Interviewer: What is the target?

Designer: A RelE/ParE family toxin from a type II toxin-antitoxin system in the DPANN archaea, possibly just one domain of it. The binder is a nanobody.

Interviewer: Here is the target sequence: MKIIYTEQSLETLQKMDNSARKIFIKRIEKLATIPQGRHLKFGLPFNVEEVTKQGRIVYLTKEETLYIIRCFATHKEYEKWYKSYK

And the starting nanobody: QVQLQESGGGLVQAGGSLRLSCAASGSTSGIVYYGWYRQAPGKEREQVAGINDDGQIYYADSVKGRFTISRDNDTVYLQMNSLKPEDTAVYYCAALYLRTEGSVSLDFYWGQGTQVTVSS

Predicted complex (target, then binder):
């Protein structure tokens, strides 16, 4: 699949240290190789990939394109964003 | 730009039914999700139901089996049956829009809300 990053996802990746950023990018590339269905898990209109125990990638797939919406190094940052989204 | 307009609210007795409608207008092809949310006085807004562009559906436990979300093109419905006084709230339609032209972004749009009042 083609990968497209939002400006916000690039900002969050740029703020990570190099080792964390490499882990996230590798997982994103893996996501692009695997067909993903969309599901309303817990009412969420987007997909969430766990990276390590704490990290999260928020994404959507549409028309054979993987859209990377946000990358969070910590679960706390993800929950703060997620709660503001509701 | 997306605009959402709710309709169908009103006053109804407990056990009754109402059907809410949400008409979306503007650039609607980027909408990936519609949701119904409600907010009662003194309470936080809560998700009631949601439907994505693949037709997958979510219901809150408090309304499961009583409410039905459906979509017909750019109109989304919430059929509310077996209404209880606890369902009294302002009901909001929301849409999640994925912009893919120019700067890519994900944006949430809200309607103005429609009052539902369930008397005992």
């Amino acid at each position: 699949m083609k990968i497209i990053y939002t400006e916000q996802s690039l900002e969050t990746l740029q703020k990570m240290d190099n080792s964390a950023r490499k882990i996230f990018i590798k997982r994103i590339e893996k996501l692009a190789t695997i067909p993903q269905g969309r599901h309303l898990k817990f009412g969420l209109p987007f997909n969430v990939e766990e990276v390590t125990k704490q990290g999260r990638i928020v994404y959507l797939t549409k028309e054979e394109t993987l859209y990377i919406i946000r990358c969070f190094a910590t679960h706390k940052e993800y929950e703060k964003w997620y709660k503001s989204y509701k | 730009q997306v605009q959402l307009q709710e309709s169908g609210g009103g006053l109804v007795q407990a056990g009754g039914s109402l059907r809410l409608s949400c008409a979306a207008s503007g650039s609607t092809s980027g909408i990936v999700y519609y949701g119904w949310y409600r907010q009662a006085p003194g309470k936080e807004r809560e998700q009631v139901a949601g439907i994505n562009d693949d037709g997958q559906i979510y219901y809150a436990d408090s309304v499961k089996g009583r409410f039905t979300i459906s979509r017909d093109n750019d109109t989304v419905y919430l059929q509310m049956n077996s209404l209880k006084p606890e369902d009294t709230a302002v009901y909001y339609c929301a849409a999640l829009y994925l912009r893919t032209e120019g700067s890519v972004s994900l944006d949430f749009y809200w309607g103005q809300g429609t009052q539902v009042t369930v008397s005992s």

Where is the site?

Designer: It spans the target's loop from Arg38 to Phe46, a strand surface bearing Lys62, Tyr67 and Ile69, and the helical residues Glu7 and Tyr85. Numbering is sequential along each chain, not by an antibody scheme. All structures and binding outcomes here are computed estimates, with nothing measured. Each mutant is compared with its parent, the best design so far.

Interviewer: What does the nanobody substitution Tyr33Val do?

Designer: Tyr33, in CDR1, rests against the target's Leu40 and Pro45. Predicted affinity falls. Valine keeps both contacts, but neighbouring Val32 loses its backbone hydrogen bond to the target's Arg38. That may contribute, although Asp54 gains a salt bridge to the same arginine.

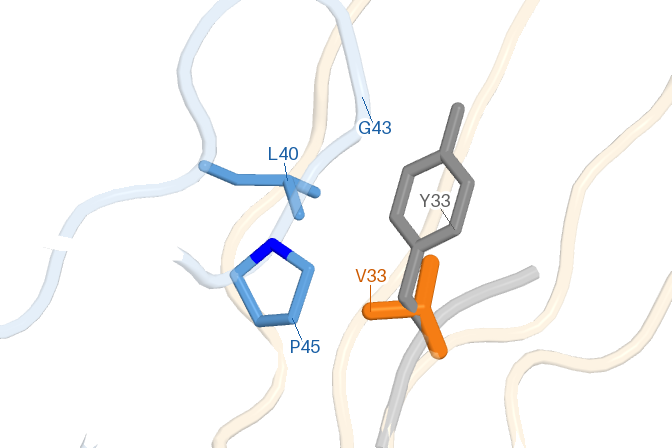
Tyr33Val beside Leu40, Gly43 and Pro45, with the old side chain gray, the new one orange and target residues blue. These views use one predicted model apiece and draw its polar contacts as dashes; the text counts only contacts that most of the models share.

Interviewer: And Tyr33Ser?

Designer: This removes the same ring from Leu40 and Pro45, and the mutant scores level with the parent. Serine reaches only Pro45, and the Val32 bond goes here too. Val104 gains a backbone hydrogen bond with the target's Glu7, which may compensate. Size alone cannot explain why valine fares worse.

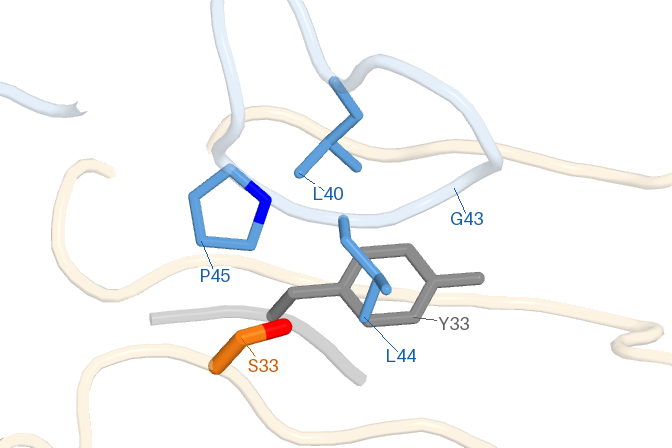
Tyr33Ser with the target's Leu40, Gly43, Leu44 and Pro45.

Interviewer: What about Tyr33Leu with Leu98Asn?

Designer: Besides replacing that ring, this changes a CDR3 leucine lying against the target's Tyr67. The mutant comes out far behind in the prediction, with no reliable binding geometry. A polar amide may suit that aromatic surface poorly, but either substitution could be responsible.

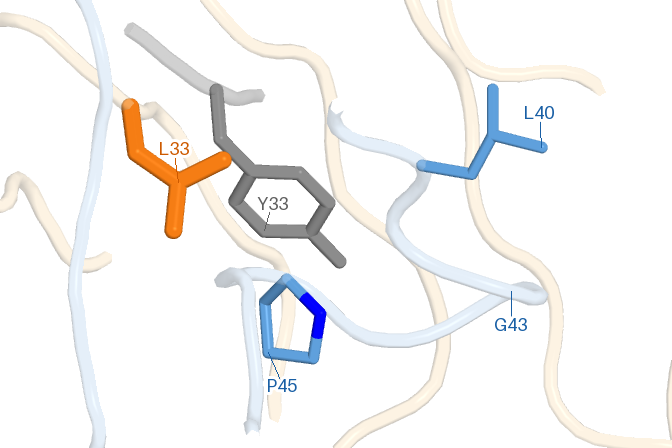
Tyr33Leu near the target's Leu40, Gly43 and Pro45.

Interviewer: How does Tyr58Leu fare?

Designer: Tyr58, in CDR2, covers the target's Leu40, Phe42 and Gly43. The mutant is inferior by the score. Leucine touches Leu40 and Lys41 but leaves Phe42 and Gly43, suggesting that a flat ring fits this loop better.

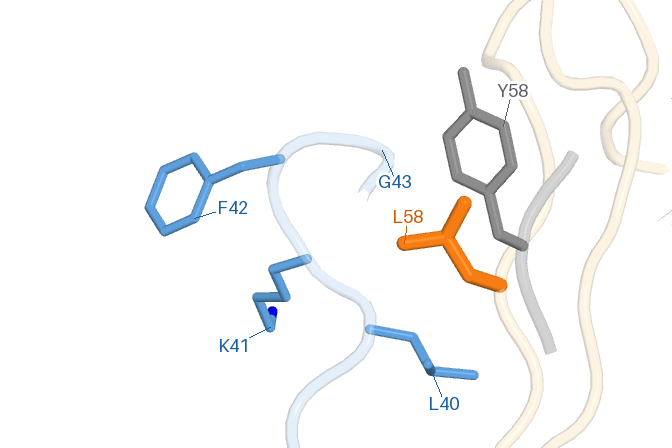
Tyr58Leu along the target's Leu40, Lys41, Phe42 and Gly43.

Interviewer: And Asn52Asp?

Designer: Asn52, in CDR2, leans on the target's Arg38. Predicted affinity holds steady. Aspartate only grazes Arg38 and Leu40 and forms no salt bridge, so its charge apparently goes unused.

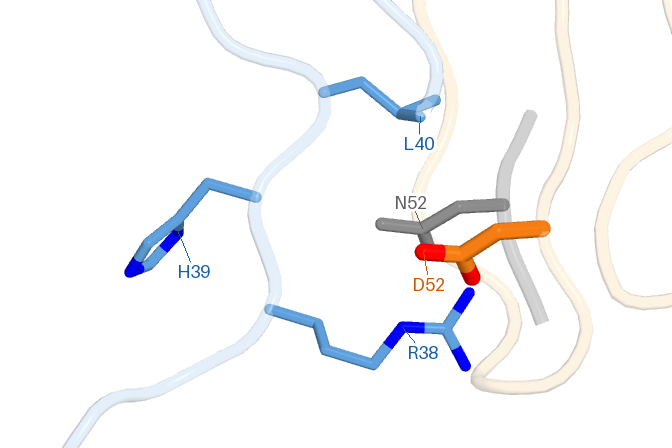
Asn52Asp near the target's Arg38, His39 and Leu40.

Interviewer: What happens with Gly50Lys and Asp53Glu together?

Designer: Both are in CDR2, where Gly50 just brushes the target's Leu40 and Asp53 forms a salt bridge with Arg38. The pair scores far below the parent, and the complex cannot be modelled with confidence. Lysine may lack room where glycine sat, though this mutant cannot separate the two changes.

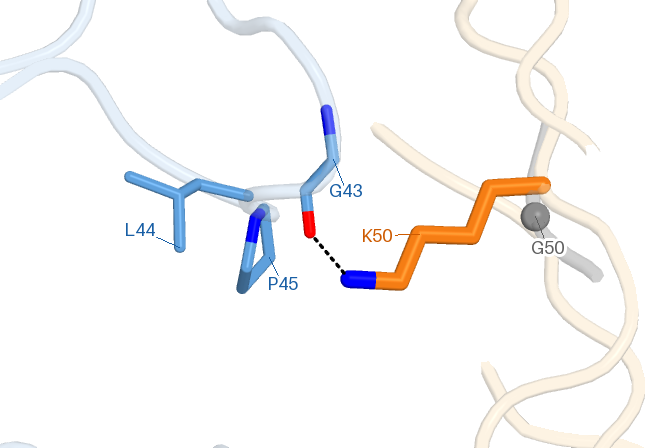
Gly50Lys with the target's Gly43, Leu44 and Pro45.

Interviewer: What about Leu98His?

Designer: This changes only the leucine against the target's Tyr67. Predicted affinity falls steeply, and no dependable pose emerges. The spot probably prefers leucine's flexible, nonpolar shape to a polar ring.

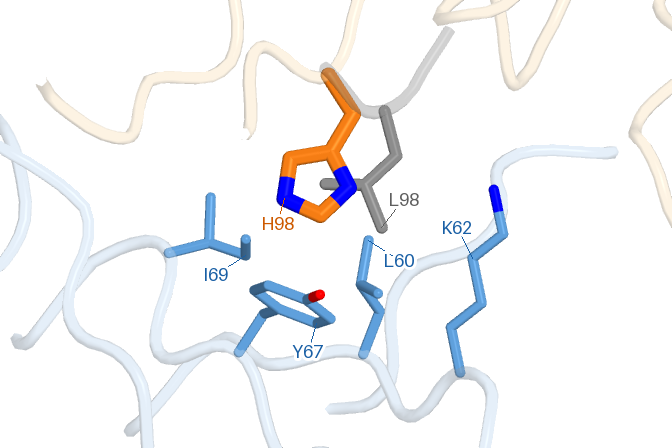
Leu98His among the target's Leu60, Lys62, Tyr67 and Ile69.

Interviewer: And Gly30Glu?

Designer: Gly30, in CDR1, hardly reaches the target's Lys62. The mutant ties with the parent in the prediction. Glutamate stays just as marginal, with no salt bridge despite the opposite charges.

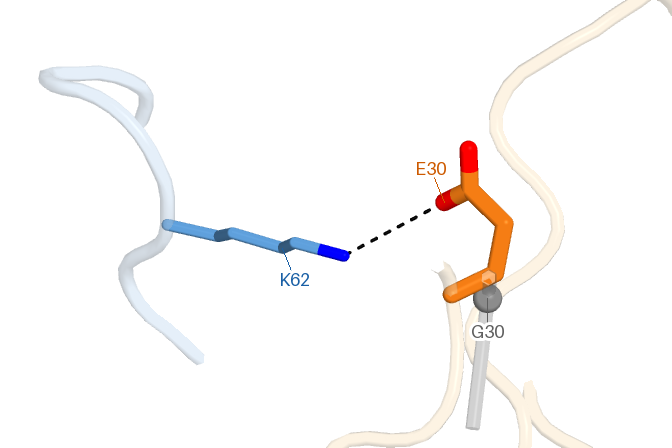
Gly30Glu near the target's Lys62.

Interviewer: What does Thr100Val do?

Designer: Thr100, in CDR3, sits against the target's Tyr67. The score is essentially unchanged. Valine has a similar shape and keeps the contact, so the hydroxyl seems dispensable.

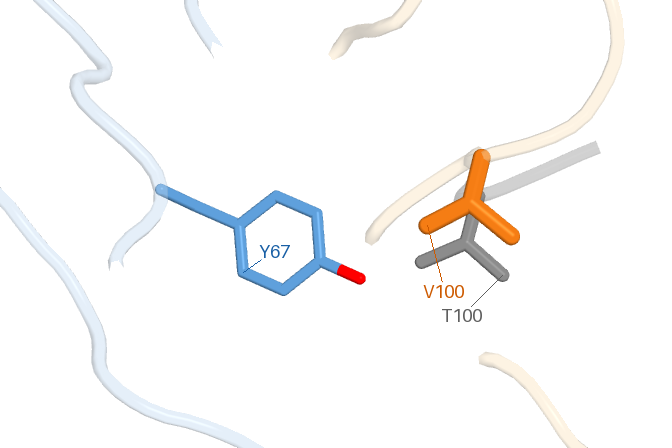
Thr100Val against the target's Tyr67.

Interviewer: How about Gly50Glu with Phe108Tyr?

Designer: Gly50 skims the target's Leu40, while Phe108, in CDR3, meets Tyr85. The mutant is far inferior by the score and has no trustworthy placement. Both mutants with a long, charged residue at 50 fare badly, hinting at crowding, but the added hydroxyl at 108 could also matter.

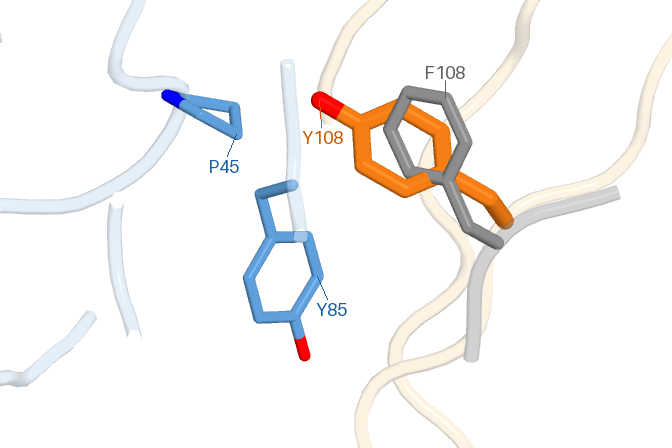
Phe108Tyr with the target's Pro45 and Tyr85.

Interviewer: And Gly30Phe?

Designer: The glycine, again, is only just in reach of the target's Lys62. Predicted affinity stays about the same. The ring meets Lys62 and Glu63, but contacts with His39, Glu7 and Ile4 disappear elsewhere, perhaps cancelling the gain.

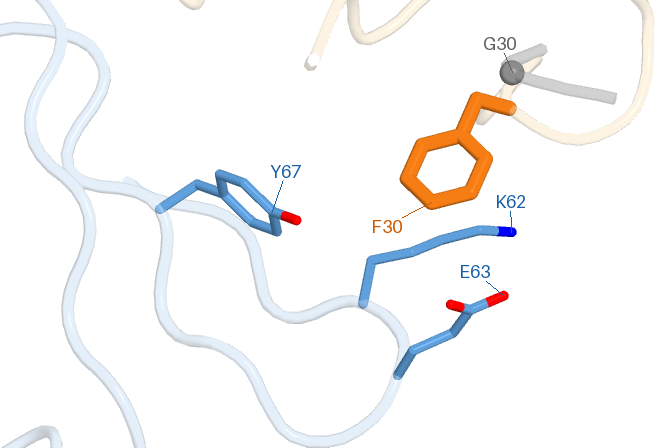
Gly30Phe with the target's Lys62, Glu63 and Tyr67.

Interviewer: What about Ser103Arg with Phe108Trp?

Designer: In CDR3, Ser103 hydrogen-bonds to the target's Glu7, and Phe108 lies against Tyr85. This mutant comes out ahead in the prediction and becomes the parent. Arginine lies along Glu7 and forms a salt bridge, while tryptophan keeps the Tyr85 contact. The nanobody's Tyr33 also shifts from Leu40 toward Gly43 and Leu44. The charge pair and the larger ring could each help, but neither is tested alone.

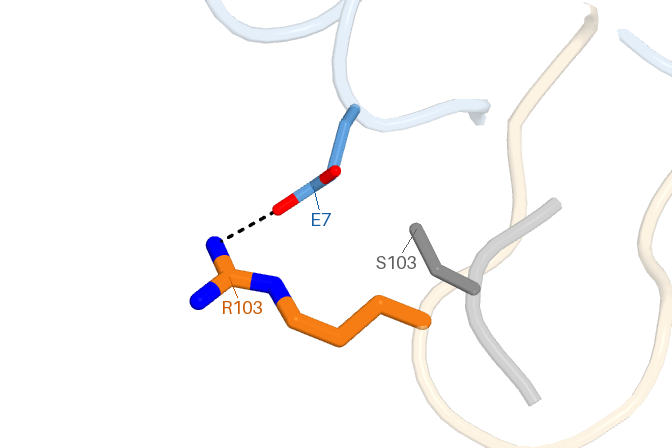
Ser103Arg beside the target's Glu7.

Interviewer: What does Asp53Glu do by itself?

Designer: In this parent, Asp53 pairs with the target's Lys62. The mutant scores on a par with it. Glutamate keeps the salt bridge, so the extra length seems tolerable. That points toward Gly50Lys in the earlier pair, although the parent differed.

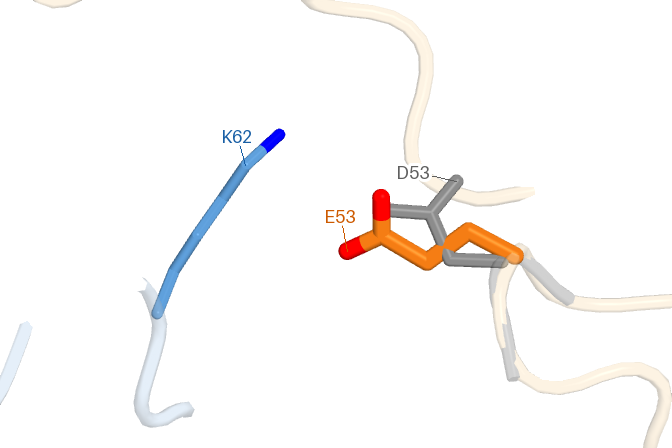
Asp53Glu with the target's Lys62.

Interviewer: And Asn52Ser?

Designer: Asn52 now makes only glancing contact with the target's Gly43, Leu44 and Pro45. Predicted affinity rises, and the substitution is carried forward. Serine itself touches little, but Tyr33 and framework Gln47 gain hydrogen bonds to the target's Gly43 backbone, and Asp53 regains its bridge to Arg38. The smaller residue may let its neighbours settle.

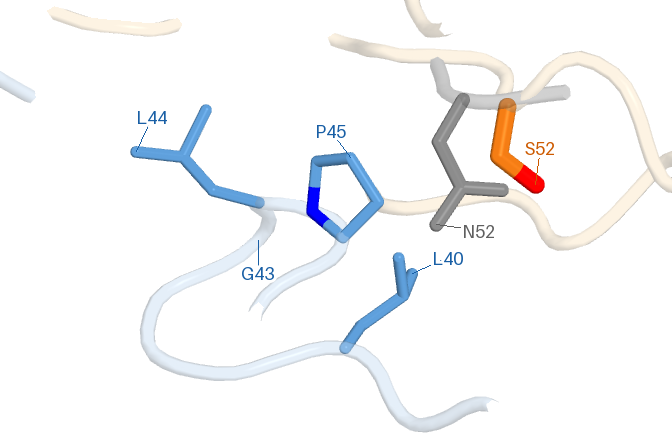
Asn52Ser near the target's Leu40, Gly43, Leu44 and Pro45.

Interviewer: What about Asp53Asn with Leu106Gln?

Designer: Asp53 bridges the target's Arg38 and Lys62. Leu106, in CDR3, nestles against Phe46 and Ile69, with a backbone hydrogen bond to Gln8. The mutant scores far below the parent. Asparagine loses both salt bridges; glutamine keeps the Gln8 bond and adds one to Tyr85, but gives up the hydrophobic contacts. Either loss could be costly.

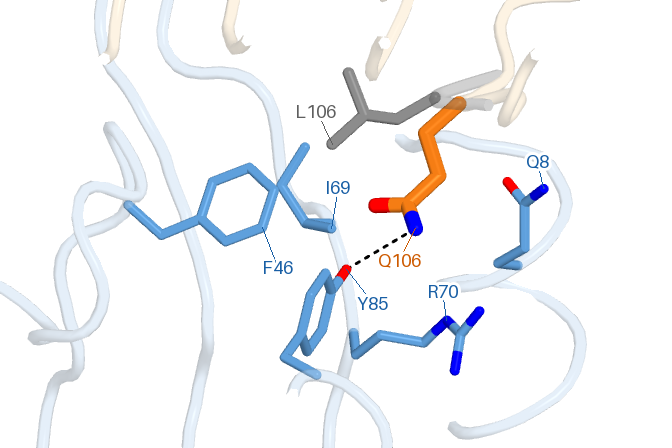
Leu106Gln among the target's Gln8, Phe46, Ile69, Arg70 and Tyr85.

Interviewer: How does Leu98Phe fare?

Designer: Leu98 still rests on the target's Tyr67. Predicted affinity falls sharply. Phenylalanine touches more, reaching Leu60, Lys62, Tyr67 and Ile69, yet hydrogen bonds to Gly43, Arg38 and Glu7 vanish elsewhere. The ring may wedge the nanobody out of position. Together with histidine, this suggests that shape matters here as well as hydrophobicity.

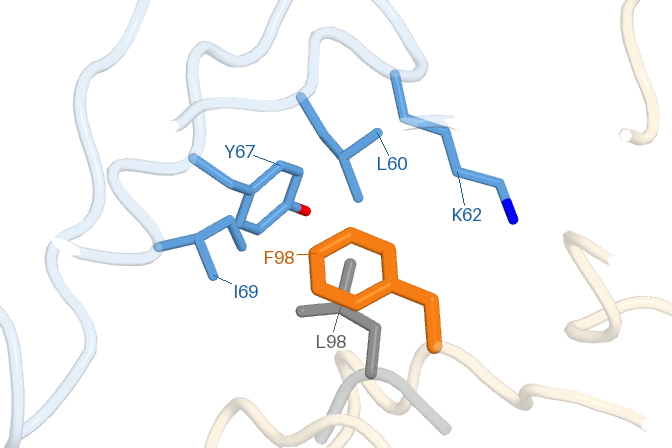
Leu98Phe among the target's Leu60, Lys62, Tyr67 and Ile69.

Interviewer: And Tyr33Trp?

Designer: Tyr33 now hydrogen-bonds to the target's Gly43 backbone and lies against Leu44 and Pro45. The mutant is superior by the score and takes over as parent. Tryptophan keeps all three interactions, so the contacts alone don't explain the gain. Its broader ring may fit this loop more closely, though serine's earlier tie argues against a simple size rule.

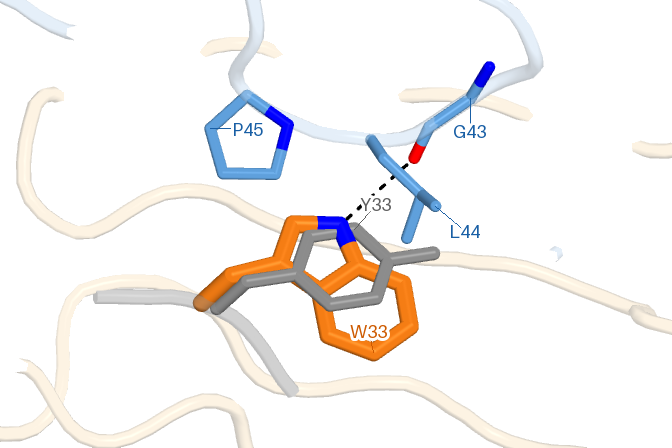
Tyr33Trp against the target's Gly43, Leu44 and Pro45.

Interviewer: What does Ser105Ala do?

Designer: Ser105, in CDR3, lightly brushes the target's Thr6 and Gln8. Predicted affinity is about unchanged, so the parent stays. Alanine is similarly peripheral, suggesting the hydroxyl contributes little.

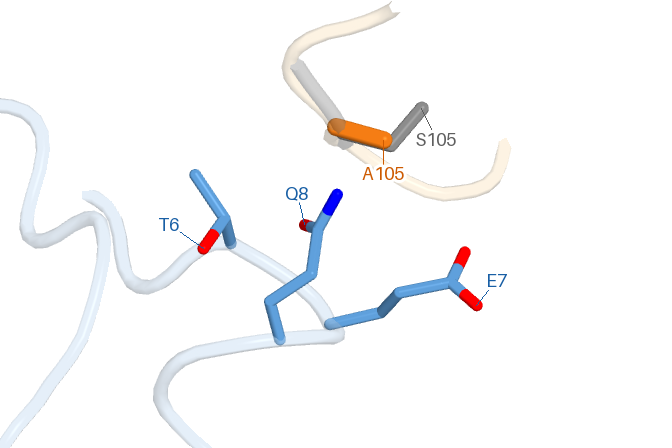
Ser105Ala near the target's Thr6, Glu7 and Gln8.

Interviewer: Which design is best overall?

Designer: The one carrying Tyr33Trp, Asn52Ser, Ser103Arg and Phe108Trp. It scores far above the starting nanobody, with a confidently modelled interface.

Its sequence is: QVQLQESGGGLVQAGGSLRLSCAASGSTSGIVWYGWYRQAPGKEREQVAGISDDGQIYYADSVKGRFTISRDNDTVYLQMNSLKPEDTAVYYCAALYLRTEGRVSLDWYWGQGTQVTVSS

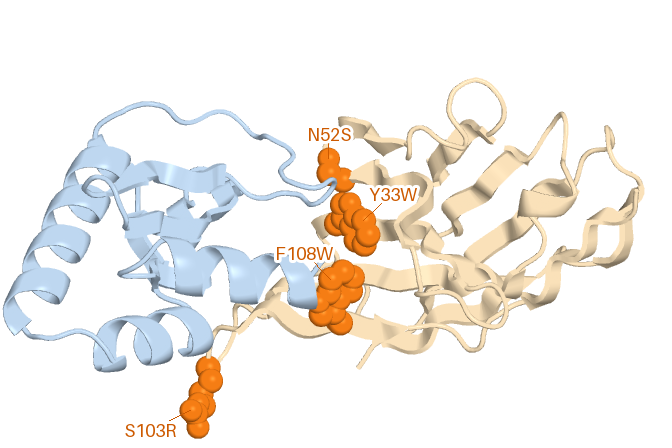
The final complex, with the target pale blue, the nanobody pale orange and side chains that differ from the start as orange spheres.

Interviewer: So what does this target want from a binder?

Designer: Along the target's Gly43 to Pro45 stretch, the predictions favor tryptophan at nanobody position 33, tyrosine at 58 and a small serine at 52, with Trp33 and Gln47 hydrogen-bonding to the Gly43 backbone. They favor leucine at 98 against Tyr67, and an acid at 53 facing Arg38 and Lys62. From paired substitutions, with less certainty, they favor arginine at 103 for Glu7, tryptophan at 108 against Leu44 and Tyr85, and leucine at 106 against Phe46 and Ile69.

Positions 30, 100 and 105 tolerate the changes tried without gaining. The predictions argue against rings at 98, valine at 33 and leucine at 58, and more tentatively against long, charged residues at 50, a neutral residue at 53 and polar ones at 98 or 106. Extra contacts at one position appear to be of little use when they cost hydrogen bonds elsewhere.